Side-chain swaps in a minibinder against shikimate kinase

A phenylalanine on a helix of the target, shikimate kinase, offered its aromatic ring to a 65-residue helical minibinder. All structures and binding effects described here were inferred by computation, and none was observed in an experiment.

Target sequence: MQTEQVRNIVLVGFMASGKSSVSRALSRRCRWPRVDVDDEILARAGKPIADIFRDSGEEAFRELERSVVRDLCVGSGRIIAAGGGSFIDEESRSAMLTGGTVFYLSTTPETIHKRVTKGHPNAPVRPLLAGGDPLERIKELLAQRGPAYAQAHHTVETDNLSPVRVAESILKICGPGLGKNTRSNK

Starting binder sequence: MSRVYQEAMAAGLPNSSEPDLAFAQSAARRHPDATDEELLEHMIEETKNPKVRKHLEKFLEELRQ

Structure prediction before any mutation:
């Protein structure tokens, strides 16, 4: 059953699924402020995610991530771009599903692979994606995450659509649920 | 996909892989000429977390085989 009121718009999806571009397009069109969970984690920790993991490991990162997601999702009127793994965490997933309308940006493994390797085949992810079969690893990760992503309220296929077209699709689904703010409907 | 990344995912490091990927990318930027083996050695020296260090040491051992 569709919610009648959209409290927050929450974007989830794998790396390179376009969450940043789509969230910016949404913000411009509906005039809701945009918040990125990873940016909030950095601001709260006072250091980059790489350093949190280096110094304190994954569990410390996930605990901070849960706290940020929980705090953002009690508010309203925001576009929340969630980190790729945050929706996999059950506590964070529940907070997002309760606190907003969750859109899974579905992107094929082939498109993710192309975006990750675009223009810099050896530089950005040299030790992690060099050698082996990166496309098959992306497929494995997406299959592993499938049951979590399937819990989103909506799935939007993003291959072959511009971020603006994806944002327009999301706003069409939200339609009456954005309430009475006439700016949201431009 | 590199053996380091594959072993990290197999060993149950973050199921998102984003924080561990962020660490590896940060290390790679600081050591642009490092081989995979050398990069793992740098990461092992840099981490303050014993579980991360142990997993990286395991990956280094596997790489050398």
């Amino acid at each position: 059953m569709q919610t009648e009121q959209v409290r927050n718009i929450v974007l989830v999806g794998f790396m390179a699924s376009g969450k940043s571009s789509v969230s910016r397009a949404l913000s411009r069109r509906c005039r809701w402020p945009r918040v990125d969970v990873d940016d909030e984690i950095l601001a709260r920790a006072g250091k980059p995610i790489a350093d949190i993991f280096r110094d304190s490991g994954e569990e410390a990162f996930r605990e901070l991530e849960r706290s940020v997601v929980r705090d953002l999702c009690v508010g309203s009127g925001r576009i929340i771009a969630a980190g790729g793994g945050s929706f996999i965490d059950e506590e964070s997933r529940s907070a997002m599903l309760t606190g907003g309308t969750v859109f899974y940006l579905s992107t094929t493994p082939e498109t993710i692979h192309k975006r990750v390797t675009k223009g810099h085949p050896n530089a950005p992810v040299r030790p992690l994606l060099a050698g082996g079969d990166p496309l098959e690893r992306i497929k494995e990760l997406l299959a592993q995450r499938g049951p979590a992503y399937a819990q989103a309220h909506h799935t939007v296929e993003t291959d072959n659509l511009s971020p603006v077209r994806v944002a327009e699709s999301i706003l069409k689904i939200c339609g009456p649920g954005l309430g009475k703010n006439t700016r949201s409907n431009k | 996909m590199s053996r380091v990344y594959q072993e990290a995912m197999a060993a149950g490091l973050p199921n998102s892989s984003e924080p561990d990927l962020a660490f590896a990318q940060s290390a790679a930027r600081r050591h642009p000429d490092a081989t995979d083996e050398e990069l793992l050695e740098h990461m092992i020296e840099e981490t303050k977390n014993p579980k991360v260090r142990k997993h990286l040491e395991k990956f280094l051992e596997e790489l050398r085989q």

That phenylalanine was F53. In the starting model, binder P19, D20 and F23 from helix 2 and V52 from helix 4 gathered around it, while binder A22 rested on target I49 and A50. The binder loop from T47 to N49 ran along target R54 to G57. Elsewhere, binder Y5, D36 and L39 met the target loop from P127 to L129. This design served as the first running best.

Design 1. The F23→I variant was built from the running best and was predicted to be a far weaker binder. Binder F23, in helix 2, had lain against target F53 and R54, and with isoleucine the complex could not be modelled reliably. A short, branched side chain probably could not replace the ring's broad, flat face. F23 was kept.

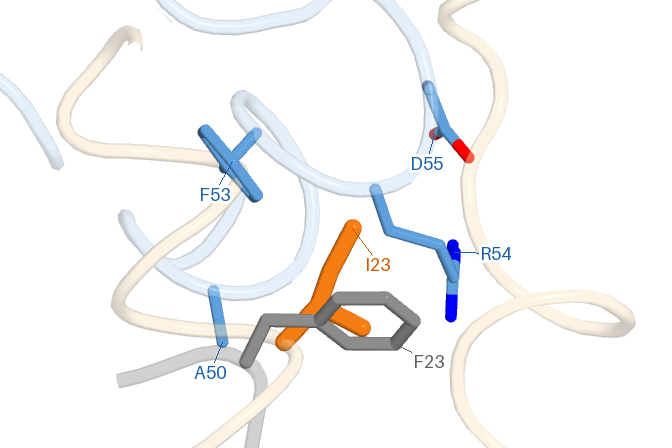
F23→I laid onto the earlier pose, with the old side chain in gray, the new one in orange and target A50, F53, R54 and D55 in blue. Each close-up shows one of several predicted models, with close polar atoms joined by dashes; the text follows the consensus of the predictions, so the two can differ.

Design 2. The computed binding verdict on N49→E was much worse. Binder loop residue N49 had hydrogen-bonded to the backbone of target S56 and touched S56 and G57, whereas the variant found no dependable placement. Glutamate added length and a negative charge and removed a hydrogen-bond donor, any of which might have suited this spot poorly. The swap was dropped.

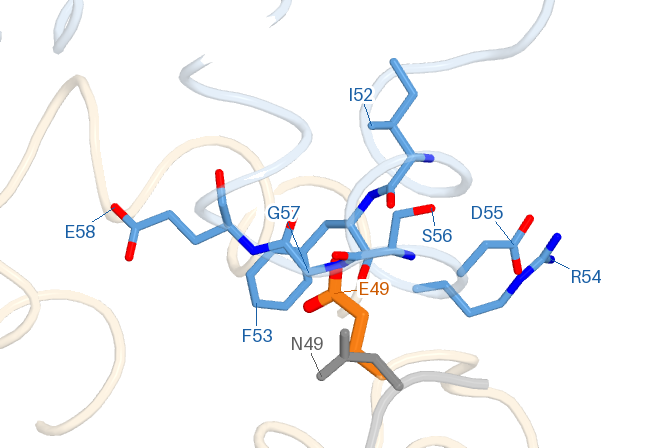
N49→E laid onto the earlier pose, beside target residues I52 through E58.

Design 3. In the model, D20→Y rendered the binder stickier toward the target. Both side chains at this helix 2 position contacted target F53, though the binder shifted its seating. Tyrosine plausibly made a better neighbor for the ring than aspartate, whose charge is costly to shield from water. This became the running best.

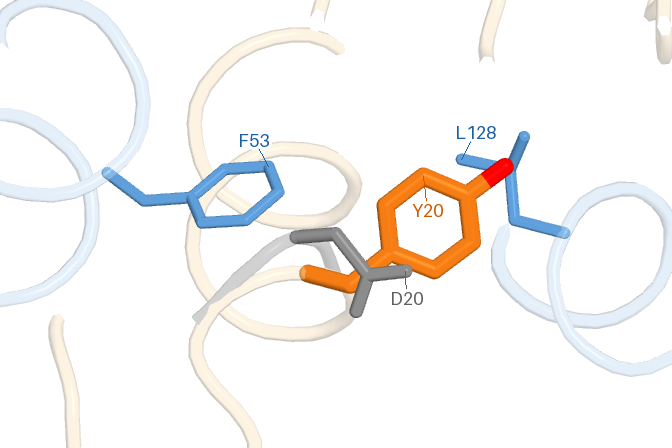
D20→Y with target F53 and L128.

Design 4. With P19→A, affinity for the target was expected to stay about the same. Alanine preserved the helix 2 proline's contacts with target F53 and F61. As the pose moved, the backbone of binder P14 gained a hydrogen bond to target R145 and binder E46 reached target R54, while binder L21 left target M15. Either small nonpolar residue seemed adequate, and P19 stayed.

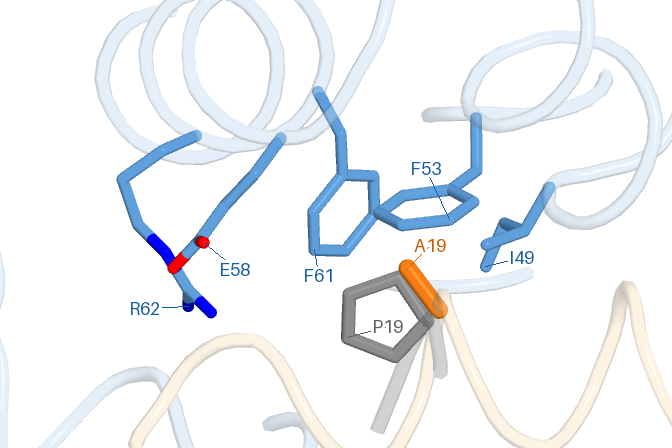
P19→A among target I49, F53, E58, F61 and R62.

Design 5. Built from the running best, Y5→I + Y20→M was predicted to be the stronger binder. In helix 1, binder Y5 had by now been touching target V116 and H120, and isoleucine kept only H120. Binder M20 took over the contact with target F53, and a change of pose brought binder E46 onto target R54. Flexible methionine may have fitted the ring well, but neither swap could be credited alone. Both were carried forward.

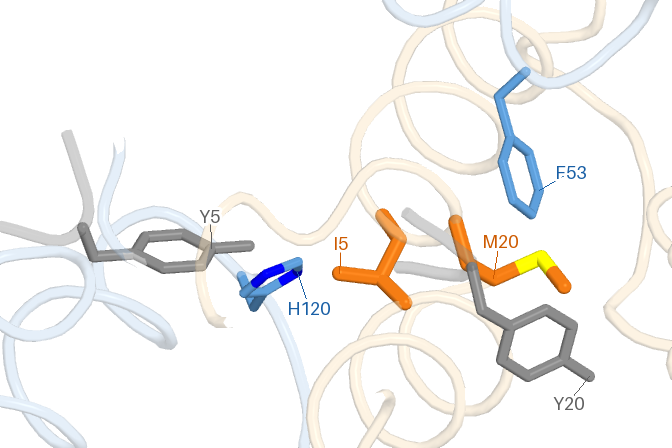
Y5→I + Y20→M with target F53 and H120, the old binder laid onto the new pose.

Design 6. For F23→Q, the verdict was that predicted binding worsened sharply. The binder's ring had covered target F53 and R54, and glutamine left no trustworthy arrangement of the two chains. A polar amide apparently stood in for the aromatic surface no better than isoleucine had. The running best was unchanged.

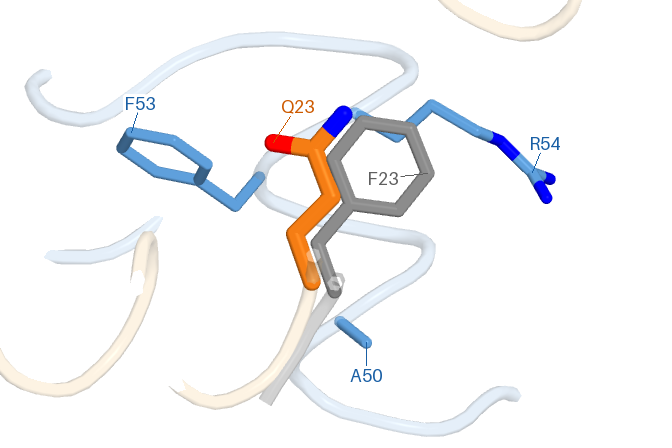
F23→Q near target A50, F53 and R54.

Design 7. F23→L rendered the modelled binder far less sticky. Leucine still reached target F53 and R54, but the binder moved: its E46 left target R54, and its T47 lost the hydrogen bond to that residue's backbone. New hydrogen bonds, from binder S16 to target E58 and between the backbones of binder N49 and target R54, did not compensate. Hydrophobicity alone seemed insufficient at position 23, and phenylalanine remained.

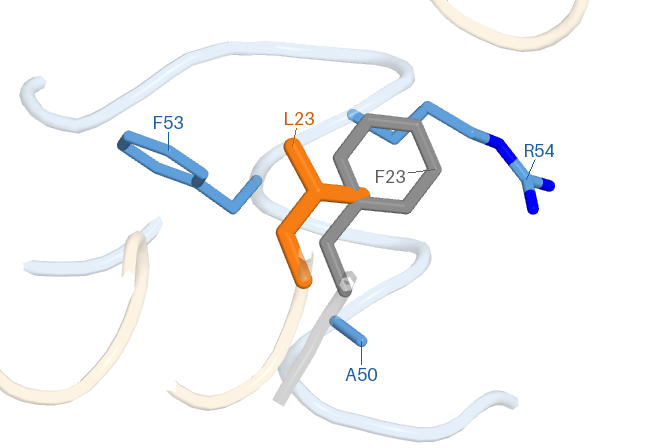
F23→L near target A50, F53 and R54.

Design 8. With E7→I + A11→P, affinity was expected to increase. Binder E7 in helix 1 had formed a salt bridge with target R137, while I7 made no lasting contact. In the following loop, binder A11 had had no steady partner, and P11 only grazed target R137. The pose changed, bringing binder M1, I5 and S16 against target H120, V116 and F53, respectively. The benefit may have come from this reseating, since the swapped residues' own contacts did not explain it. Both swaps entered the running best.

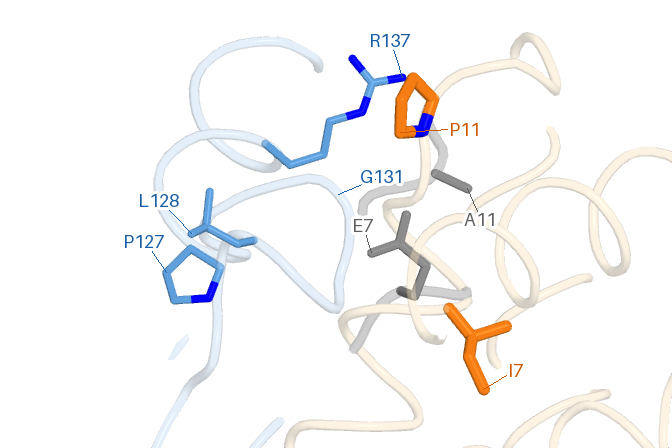
E7→I + A11→P with target P127, L128, G131 and R137.

Design 9. The S16→D variant of the running best was computed to be the weaker binder. Binder loop residue S16 had touched target F53 and hydrogen-bonded to target E58. Aspartate formed a salt bridge with target R62 but put its negative charge close to E58. Binder M1 also left target H120, and hydrogen bonds from binder N15 to target R62 and binder E18 to target G85 disappeared. Repulsion and these losses probably outweighed the new ion pair, and S16 was retained.

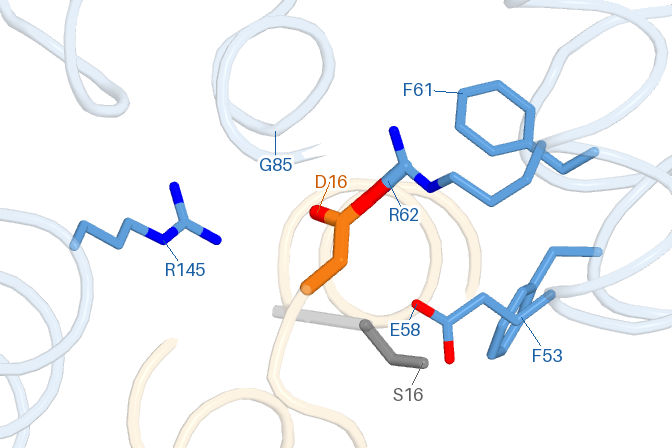
S16→D with target F53, E58, F61, R62, G85 and R145.

Design 10. The predicted binding verdict on I5→Y was an improvement. Binder I5 had contacted target V116 and P134, and the restored tyrosine lay against target M15 and V116. Binder Q6 gained a hydrogen bond to the backbone of target L129, although binder M1 and L21 lost touch with target H120 and M15, respectively. The larger ring probably filled this nonpolar patch better. That hinted that M20 had driven the gain in design 5, though the pose had since changed. Y5 was carried forward.

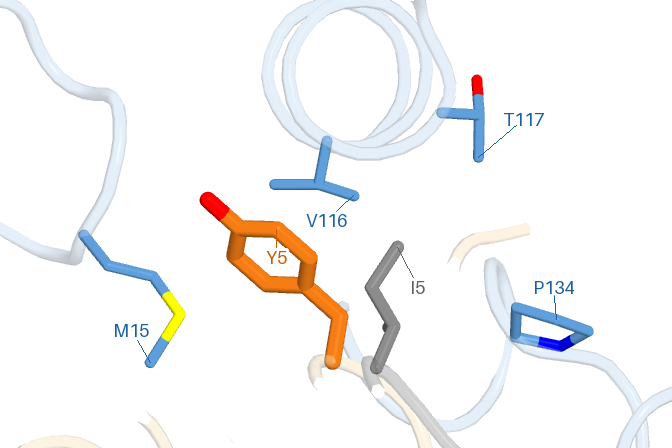
I5→Y with target M15, V116, T117 and P134.

Design 11. In the prediction, R3→V + E18→W made the binder less sticky. Binder position 3 in helix 1 had no stable contact either way. In helix 2, binder E18 had touched target M15 and G84, hydrogen-bonded to the G85 backbone and paired with the charge of R145. Tryptophan kept G84 and hydrogen-bonded to target D38, but gave up the rest, and binder Q6 lost its links to the target L129 backbone and P134. Losing the glutamate was the likelier cause, though it was not tested alone. Neither swap was kept.

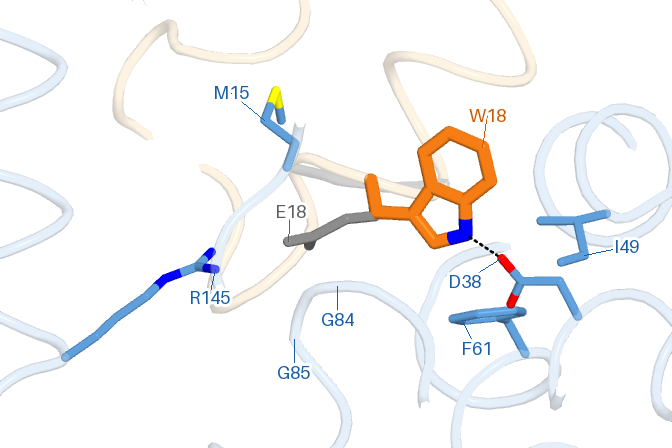
E18→W with target M15, D38, G84, G85 and R145 among the residues drawn.

Design 12. With V4→W + S16→H, affinity was predicted to decrease. Binder position 4 in helix 1 made no persistent contact before or after, and histidine preserved serine's contact with target F53 and hydrogen bond to target E58. Binder Y5 and M9 gained packing, but binder Q6 and E18 lost their hydrogen bonds to the backbones of target L129 and G85. The bulkier histidine may have nudged its neighbors, although an effect of W4 could not be excluded. Both swaps were set aside.

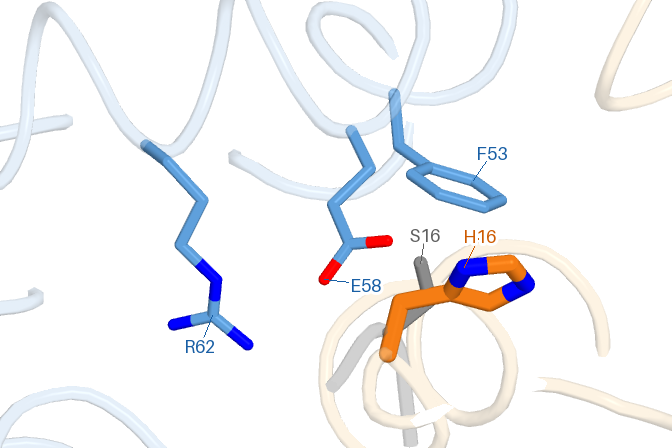
S16→H with target F53, E58 and R62.

Design 13. The N49→D variant, built from the running best, was modelled as neither clearly stronger nor weaker. Aspartate stayed against target S56 and G57 without the hydrogen bond to the S56 backbone. That bond thus seemed dispensable and a negative charge tolerable, which pointed to glutamate's extra length as the trouble in design 2. Binder N49 stayed.

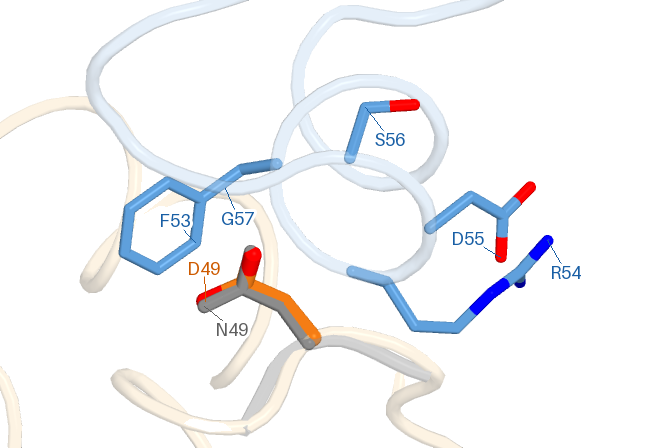
N49→D beside target residues F53 through G57.

Design 14. The verdict on Q6→E was that computed binding held steady. In helix 1, binder Q6 had touched target L128, L129 and P134 and hydrogen-bonded to the L129 backbone. Glutamate retained only L128, and binder L63 also came away from target L129. These contacts apparently contributed little, and the running best kept Q6.

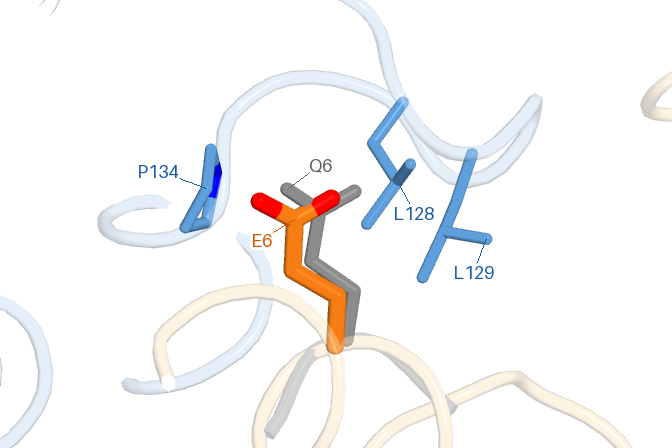
Q6→E with target L128, L129 and P134.

Design 15. P11→N left the binder less sticky in the model. Binder P11 had by this point settled against target R137, whereas asparagine found no steady partner. Binder M9 and N15 picked up contacts with target R137 and I88, but binder E18 lost its hydrogen bond to target G85 and binder L63 left target L129. Proline's rigidity may have helped hold the loop leading into helix 2, and P11 was kept.

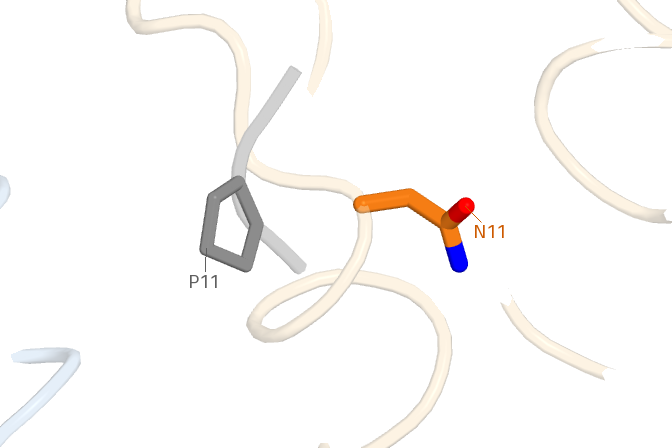
P11→N with the old binder laid onto the new pose and no target residue near enough to draw.

Design 16. With K48→L, affinity was expected to fall steeply. Binder loop residue K48 had lain against target D55 and shared a backbone-to-backbone hydrogen bond with target R54. The variant could not be placed with any certainty. Leucine could in principle make the same backbone bond, so the loss of a positive charge near D55, or an altered loop shape, seemed a more likely explanation. K48 remained.

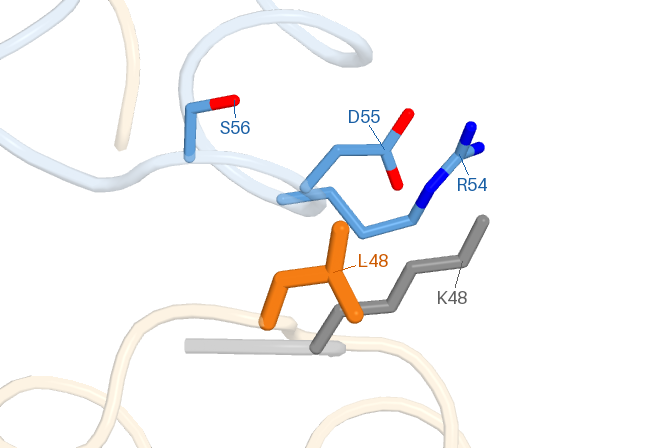
K48→L laid onto the earlier pose, with target R54, D55 and S56.

Design 17. The R3→K + M20→Q variant was made from the running best and was predicted to bind far more weakly. Binder position 3 again had no lasting contact. Glutamine still touched target F53, but the pose moved, separating binder Q6 from target L128 and breaking the hydrogen bonds of binder Q6 and E18 to target L129 and G85. The swaps were not separated, but a penalty for polarity beside F53 would agree with design 3. Neither was adopted.

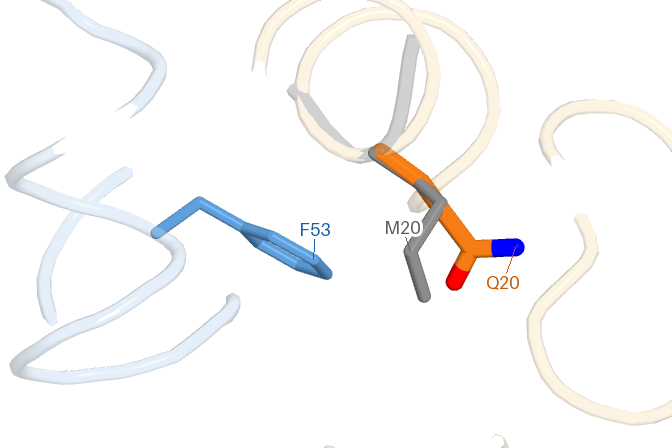
M20→Q beside target F53.

Design 18. The verdict on S17→I was improved predicted binding. In helix 2, binder S17 had only brushed target M15, L141 and R145, while isoleucine sat against M15 and L141. Binder L21 regained target M15 as binder E18 left it, and binder P14 lost its backbone hydrogen bond to target R145. Covering the hydrophobic patch was probably worth more than those losses. This became the running best.

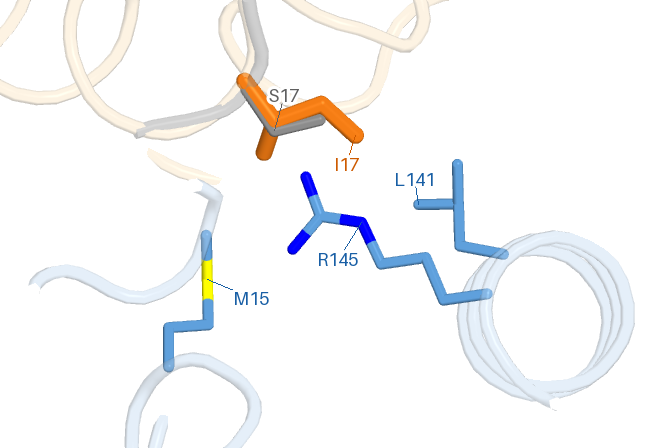
S17→I with target M15, L141 and R145.

Design 18 was the best overall, with a confidently modelled interface and predicted binding far better than that of the start. It differed from the start by E7→I + A11→P + S17→I + D20→M.

Final binder sequence: MSRVYQIAMAPGLPNSIEPMLAFAQSAARRHPDATDEELLEHMIEETKNPKVRKHLEKFLEELRQ

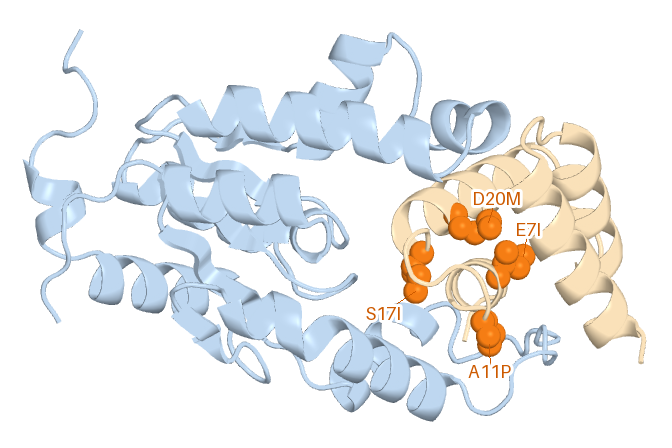
The whole final complex, with the target in pale blue, the binder in pale orange and the side chains that differ from the start as orange spheres.

Above all, the predictions favored a nonpolar surround for target F53. Binder position 23 needed its phenylalanine, since isoleucine, leucine and glutamine all fared far worse. Position 20 did best with methionine, and better with tyrosine than with aspartate, while position 19 accepted proline or alanine. A second hydrophobic area, formed by target M15, V116 and L141, favored tyrosine at binder position 5 and isoleucine at 17. Proline was preferred to asparagine at binder position 11, near target R137.

Around this core, the predictions favored closely fitted polar residues: a small, neutral serine at binder position 16 beside target E58, lysine at 48 beside target D55, and a short asparagine or aspartate at 49 against target S56 and G57. Binder E18, facing target G85 and R145, also appeared valuable, since every design that lost its G85 hydrogen bond ranked lower, although none isolated that bond. The models argued against a negative charge at binder position 16, leucine at 48 and glutamate at 49. Less certainly, because those swaps came in pairs, they also argued against bulky rings at 16 and 18 and a polar amide at 20.